Scientist: The target is a cupin from Bacillota: MSIEPEVTIARKKDGLRLTSSNDVFVVEPLFQTHGSMEFYRGYIQPLGQYFSEAHQHGVIEYVTVMAGRLTVEVDGNTYHLDEHDSIRFRADRSHKYVNPSETLTILHFVISYNNR

The starting nanobody, numbered sequentially, is: QVQLVESGGGSVQAGGSLRLSCAASGYTSSIAAMGWFRQAPGKEREGVAALNVRGGNTYYADSVKGRFTVSLDNAKNTVYLQMNSLKPEDTALYYCAANLRSYKFPFGPSQFDYWGQGTQVTVSA

The two are predicted to dock like this:
């Protein structure tokens, strides 16, 4: 069933947006590959925080700061990222994103699932 | 196997409110997320609101943010969509959906394995 073109483009003007209930976190899906990999753009409002529950076993999350700053809290540790820094962590545990600054944080997220 | 049954659709004038319900039955203990999608005539099915069952995180399409609220009654295995300040452009067939896998953002229709039959919402000017 899943015959995909060799080249696909995610146009900003055609993208969808999901907003968290408190308006702090906005997510734009870029690519989704039948539950094996997902690629998103995210925005975190100034001083905003977003808690993410544990995902299923073996899920890996890669985050790159495209603009602004990001703090990631996972496994009882805190990691501070500046613009263009990237972090990779096991996302089968709960984690939290924090925008520690008074400016918008823009992120790219890649989520790798191991159940496909 | 999960079965989903929507109810609460109907006709209302602009500015009005409706509350949709979606009762889940079957193998419900493994549901990871539930959500609402809609399809207007001539349009593709689009996500409206979604909820992660365990963490309680909720997400809304920009077009409904601030007007619609998704919630879950875990004891009844029922998800609700409270729709306030309805507009004619909200007219569509509304579908409930569920998945069993814990995605980071349960947004896309391809992430959902189980679907209801849909309930019609019509908003007149």
């Amino acid at each position: 069933m899943s015959i995909e073109p060799e080249v696909t483009i995610a146009r900003k003007k055609d993208g969808l947006r999901l907003t968290s209930s408190n308006d702090v976190f906005v997510v734009e899906p870029l690519f989704q590959t039948h539950g094996s990999m997902e690629f998103y753009r995210g925005y975190i409002q100034p001083l905003g925080q977003y808690f993410s529950e544990a995902h299923q076993h073996g899920v890996i999350e890669y985050v790159t700061v495209m603009a602004g700053r990001l703090t990631v809290e996972v496994d009882g540790n805190t990691y501070h990222l500046d613009e263009h820094d990237s972090i990779r962590f096991r996302a089968d545990r709960s984690h939290k994103y924090v925008n520690p600054s008074e400016t918008l944080t823009i992120l790219h997220f890649v989520i790798s699932y191991n159940n496909r | 196997q999960v079965q989903l049954v929507e109810s609460g659709g109907g006709s209302v004038q602009a500015g009005g409110s409706l509350r949709l319900s979606c009762a889940a039955s079957g193998y419900t203990s493994s549901i990871a997320a539930m959500g609402w999608f809609r399809q207007a005539p001539g349009k593709e099915r689009e996500g409206v609101a979604a909820l992660n069952v365990r963490g309680g995180n909720t997400y809304y399409a920009d077009s409904v943010k601030g007007r619609f609220t998704v919630s879950l009654d875990n004891a009844k295995n029922t998800v609700y969509l409270q729709m306030n300040s309805l507009k004619p452009e909200d007219t569509a067939l509304y579908y409930c959906a569920a998945n069993l896998r814990s995605y980071k953002f349960p947004f896309g229709p391809s992430q959902f394995d189980y679907w209801g039959q849909g309930t019609q919402v019509t908003v007149s000017a």

Colleague: All structures and effects here are computed, not measured, with each outcome drawn from a comparison of predicted interfaces.

Scientist: What does G55D do in the binder's CDR2?

Colleague: Predicted binding is essentially unchanged. Gly55 hydrogen-bonds through its backbone to target Glu53. Asp55 bonds to that residue's backbone and rests against it, but brings no evident benefit, so the starting design remains the current lead.

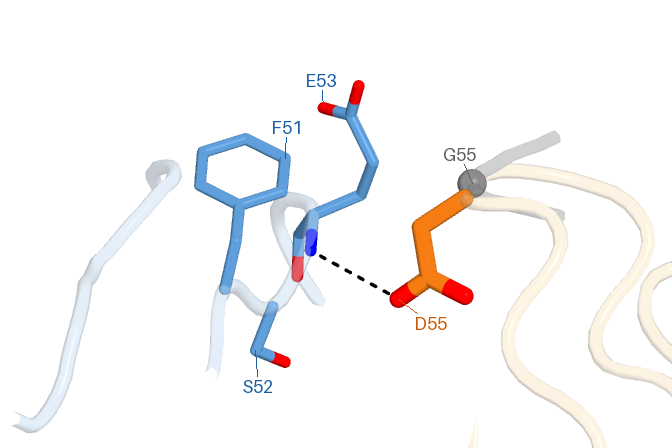
G55D near target Phe51, Ser52 and Glu53, with the old side chain gray, the new one orange and target residues blue. Here and below, any dashes link polar atoms that lie close in one sampled model; the text counts only contacts that most of the models share.

Scientist: And T58S in CDR2 with F105Y in CDR3?

Colleague: That variant ranks lower. Thr58 hydrogen-bonds to target Ser21, while Phe105 sits among target Phe25, Val27, Tyr40 and Tyr50. A hydroxyl may suit that greasy patch poorly, but the model cannot place the variant reliably, and either edit could be responsible.

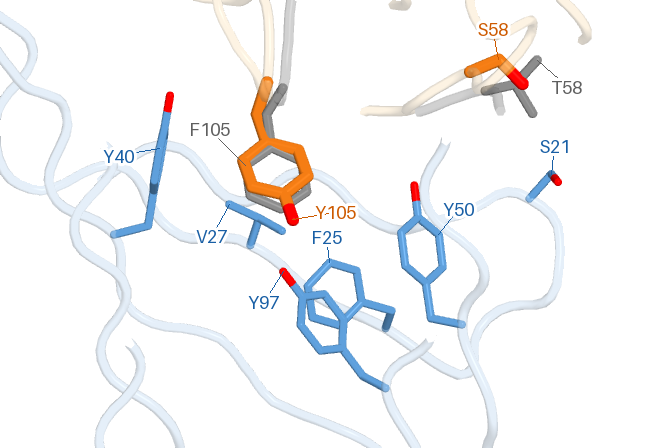
F105Y and T58S with target Ser21, Phe25, Val27, Tyr40 and Tyr50.

Scientist: What about F107D in CDR3?

Colleague: Predicted affinity decreases. Phe107 lies against target Leu18, and with aspartate no dependable binding position emerges. A charge is presumably a poor partner for that nonpolar side chain.

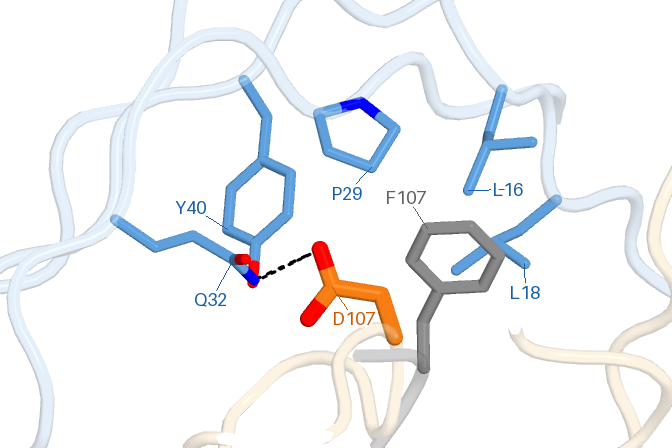
F107D near target Leu16, Leu18 and Pro29.

Scientist: How does Y59F fare in CDR2?

Colleague: Predicted binding is improved, making this the current lead. Tyr59 touches target Leu18 and Tyr50 and hydrogen-bonds to the latter; Phe59 keeps only the packing against Tyr50. The contacts don't explain the gain, though shedding the hydroxyl may lower the cost of burying the ring.

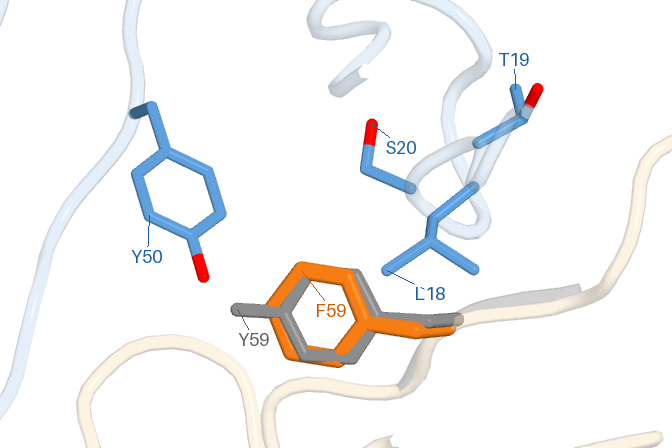
Y59F beside target Leu18, Thr19, Ser20 and Tyr50.

Scientist: Suppose G55D is paired with G108L in CDR3?

Colleague: The calculation favors the pair, and both carry forward. In the current lead, Gly55 only grazes target Glu53, and Gly108 target Gln32. Asp55 contacts Glu53 and bonds to its backbone, while Leu108 reaches Pro29 and Gln32. Since G55D was neutral earlier, leucine's added surface may matter more, but it is not tested alone.

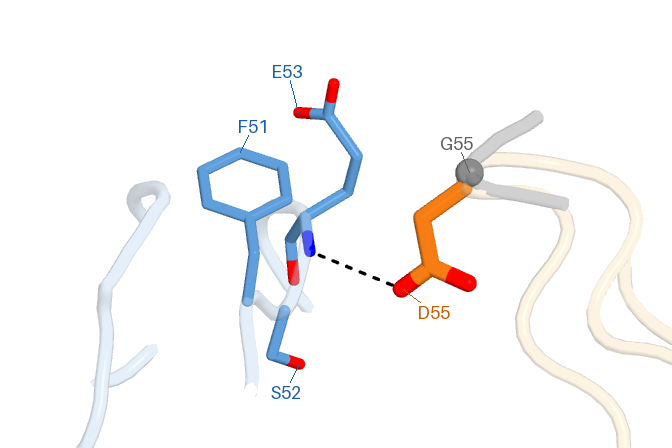
G55D beside target Phe51, Ser52 and Glu53.

Scientist: What happens with Q111R in CDR3?

Colleague: By the model, it is less likely to bind. Gln111 hydrogen-bonds to target Glu38 and Tyr40. Arginine forms a salt bridge with Glu38 but gives up the Tyr40 bond, and binder Tyr103 loses contact with Glu38. The charge pair apparently fails to repay those losses.

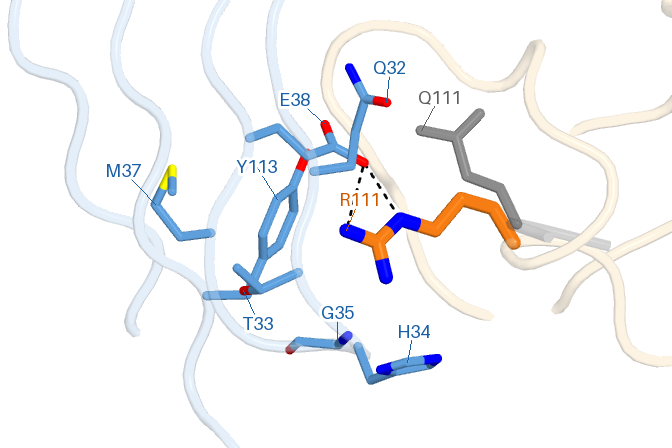
Q111R near target Gln32, Glu38 and Tyr113.

Scientist: And S102A with F107L, both in CDR3?

Colleague: Predicted binding is reduced. Ala102 keeps serine's contact with target His55 and its backbone bond to Gln56, which it now also leans against. Leu107 retains target Leu18 and adds Val27. These contacts don't account for the drop, and neither edit can be singled out.

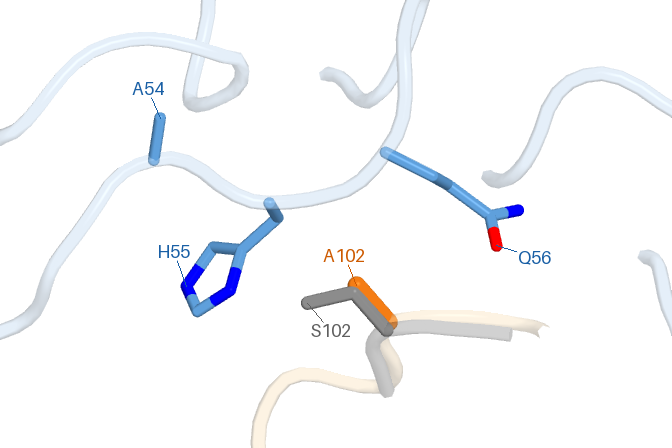
S102A beside target Ala54, His55 and Gln56.

Scientist: How about D55E with S102Y?

Colleague: The combination is disfavored by the calculation. Both larger residues keep the same target partners: Glu53 for position 55, His55 and Gln56 for position 102. Elsewhere, binder Ser110 gains a bond to target Gln32, but Phe59 loses target Val27 and Lys104 loses its bond to Tyr97. The bulk may shift the fit.

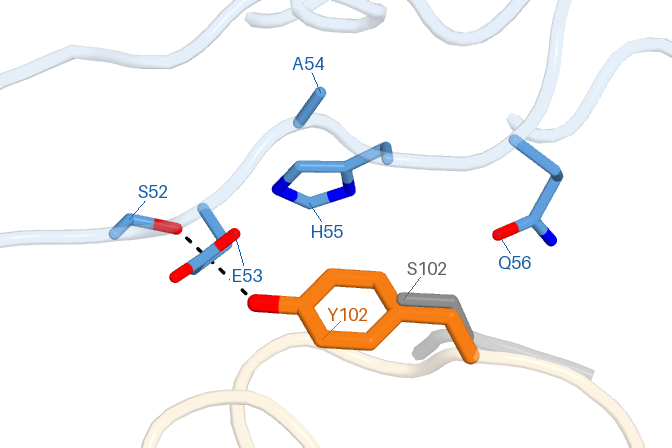
S102Y alongside target Ala54, His55 and Gln56.

Scientist: What comes of D55T with F105E?

Colleague: Predicted affinity decreases sharply, and the model finds no convincing arrangement. Asp55 had engaged target Glu53, and Phe105 target Phe25, Val27 and Tyr40. Putting a charge in that hydrophobic patch is the likelier cause, although the threonine may contribute.

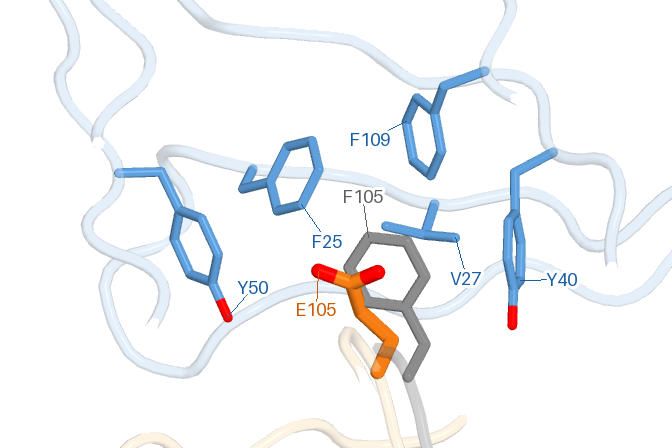
F105E among target Phe25, Val27, Tyr40 and Tyr50.

Scientist: What does S110Y do in CDR3?

Colleague: It ranks higher and becomes the current lead. Ser110 has no consistent partner, whereas tyrosine lies along target Gln32, His34, Gly35 and Glu38 and hydrogen-bonds to Glu38. A long ring with a polar tip seems well matched to this polar surface.

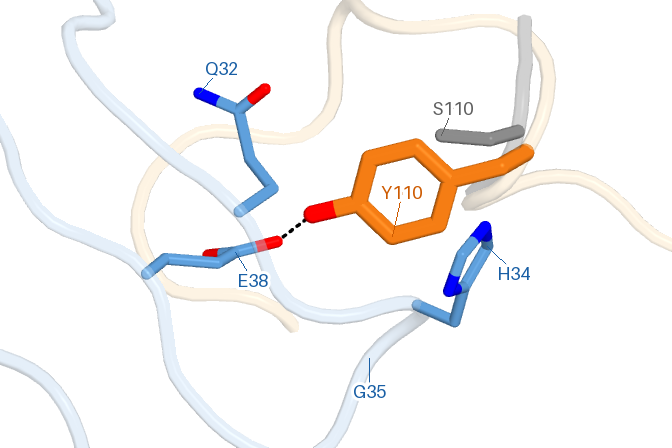
S110Y with target Gln32, His34, Gly35 and Glu38.

Scientist: And F59D together with F107G?

Colleague: That variant is far less likely to bind, by the model, and its placement is uncertain. By now Phe59 touches target Leu18, Thr19, Ser20, Phe25, Val27 and Tyr50, while Phe107 also covers Leu18. Removing both rings probably strips away much of the hydrophobic contact.

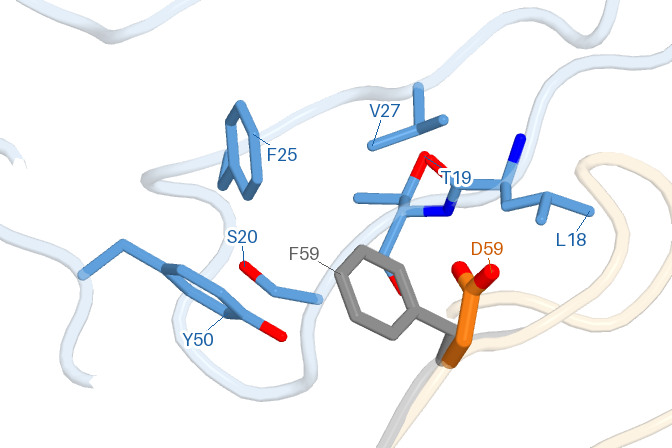
F59D, laid onto the earlier design's pose, near target Leu18, Phe25, Val27 and Tyr50.

Scientist: What about L100T with F105I in CDR3?

Colleague: Predicted affinity increases, so the current lead takes both. Neither leucine nor threonine at 100 makes lasting target contact. Ile105 keeps target Val27 and Tyr40, trading Phe25 and Tyr50 for Phe109, which binder Lys104 also touches now. The branched side chain may fit better, though an indirect effect of Thr100 is possible.

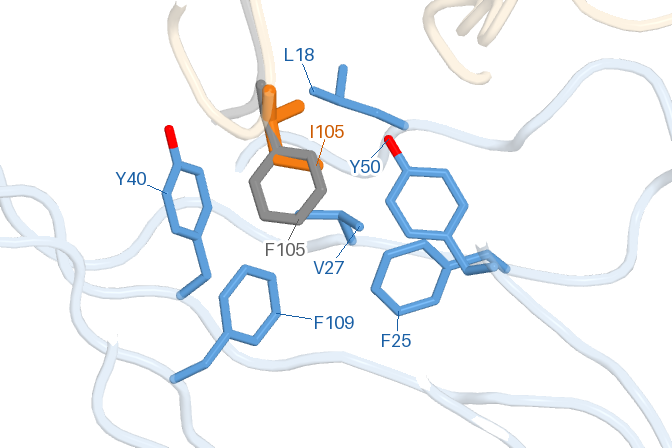
F105I among target Phe25, Val27, Tyr40, Tyr50 and Phe109.

Scientist: What if F59Y is combined with I105F?

Colleague: Predicted binding is greatly reduced. Tyr59 touches and hydrogen-bonds to target Tyr50 but loses the rest of phenylalanine's broad footprint. Phe105 regains target Phe25 and Tyr50 and releases Phe109. The two rings may compete for room around Tyr50.

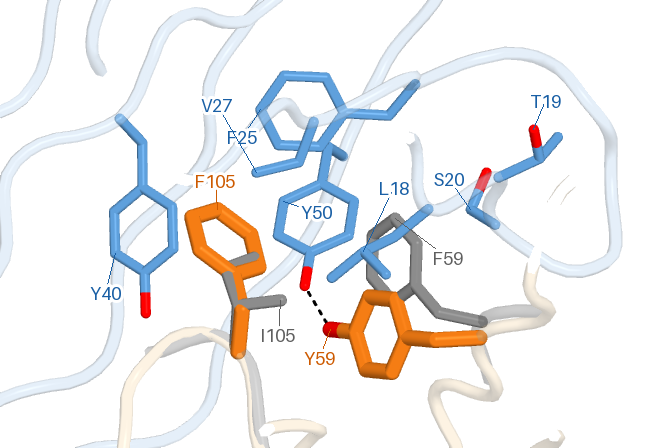
I105F and F59Y with target Leu18, Phe25, Val27, Tyr40 and Tyr50.

Scientist: How does F59N fare?

Colleague: It ranks far lower. Asparagine holds none of Phe59's contacts, and neighbouring binder Thr58 loses its backbone bond and packing with target Ser21. The ring probably helps hold this stretch of CDR2 against the target, which a small polar side chain cannot do.

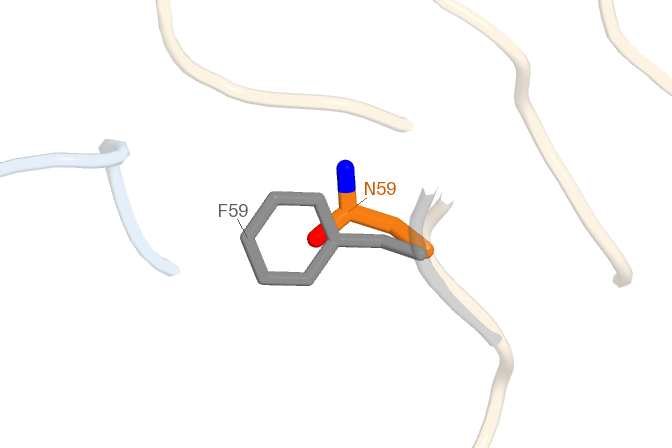
F59N, with the old binder laid onto the new pose and no target residue close enough to draw.

Scientist: And F59Y by itself?

Colleague: The calculation disfavors it. Tyr59 hydrogen-bonds to target Tyr50 and touches Ser20, but leaves Leu18, Thr19, Phe25 and Val27. The hydroxyl seems to keep the ring from settling into the nonpolar patch. The drop is smaller than with I105F included, which suggests isoleucine is preferable at 105 in this setting.

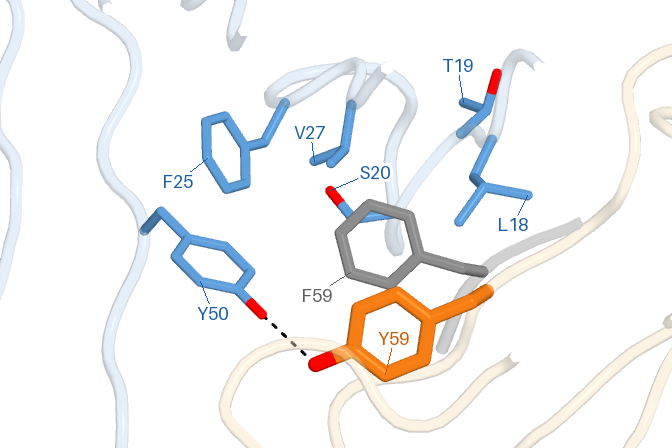
F59Y near target Leu18, Ser20, Phe25, Val27 and Tyr50.

Scientist: Which design is best overall?

Colleague: The one carrying G55D, Y59F, L100T, F105I, G108L and S110Y. It ranks far above the start, with a confidently predicted interface: QVQLVESGGGSVQAGGSLRLSCAASGYTSSIAAMGWFRQAPGKEREGVAALNVRDGNTFYADSVKGRFTVSLDNAKNTVYLQMNSLKPEDTALYYCAANTRSYKIPFLPYQFDYWGQGTQVTVSA

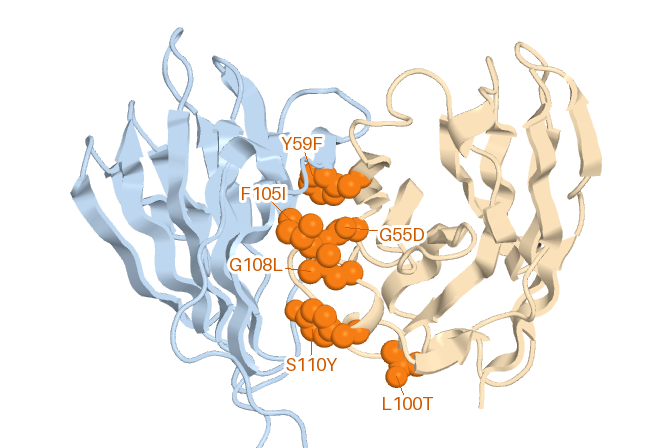
The final complex, with the target pale blue, the binder pale orange and side chains that differ from the start as orange spheres.

Scientist: So what does this target want from a binder?

Colleague: The predictions favor hydrophobic side chains over target Leu18, Phe25, Val27, Tyr40, Tyr50 and Phe109: phenylalanine at binder positions 59 and 107, and isoleucine at 105. At the polar edge, they favor Tyr110 and Gln111 bonding to target Glu38. Leu108 against target Gln32 and Asp55 against Glu53 are supported only as a pair.

Other modelled contacts stay in place without being tested by edits. Binder Lys104, Asp62 and Lys65 form salt bridges with target Glu61, Arg17 and Asp23, respectively, while the backbones of binder Thr58 and Tyr60 pair with target Ser21 and Thr19.

The calculations argue against polar or charged replacements at 59 and 107, arginine at 111 and, less certainly, polar groups at 105 or replacing Ser102. An extra hydrogen bond or salt bridge is not favored here when it costs existing packing.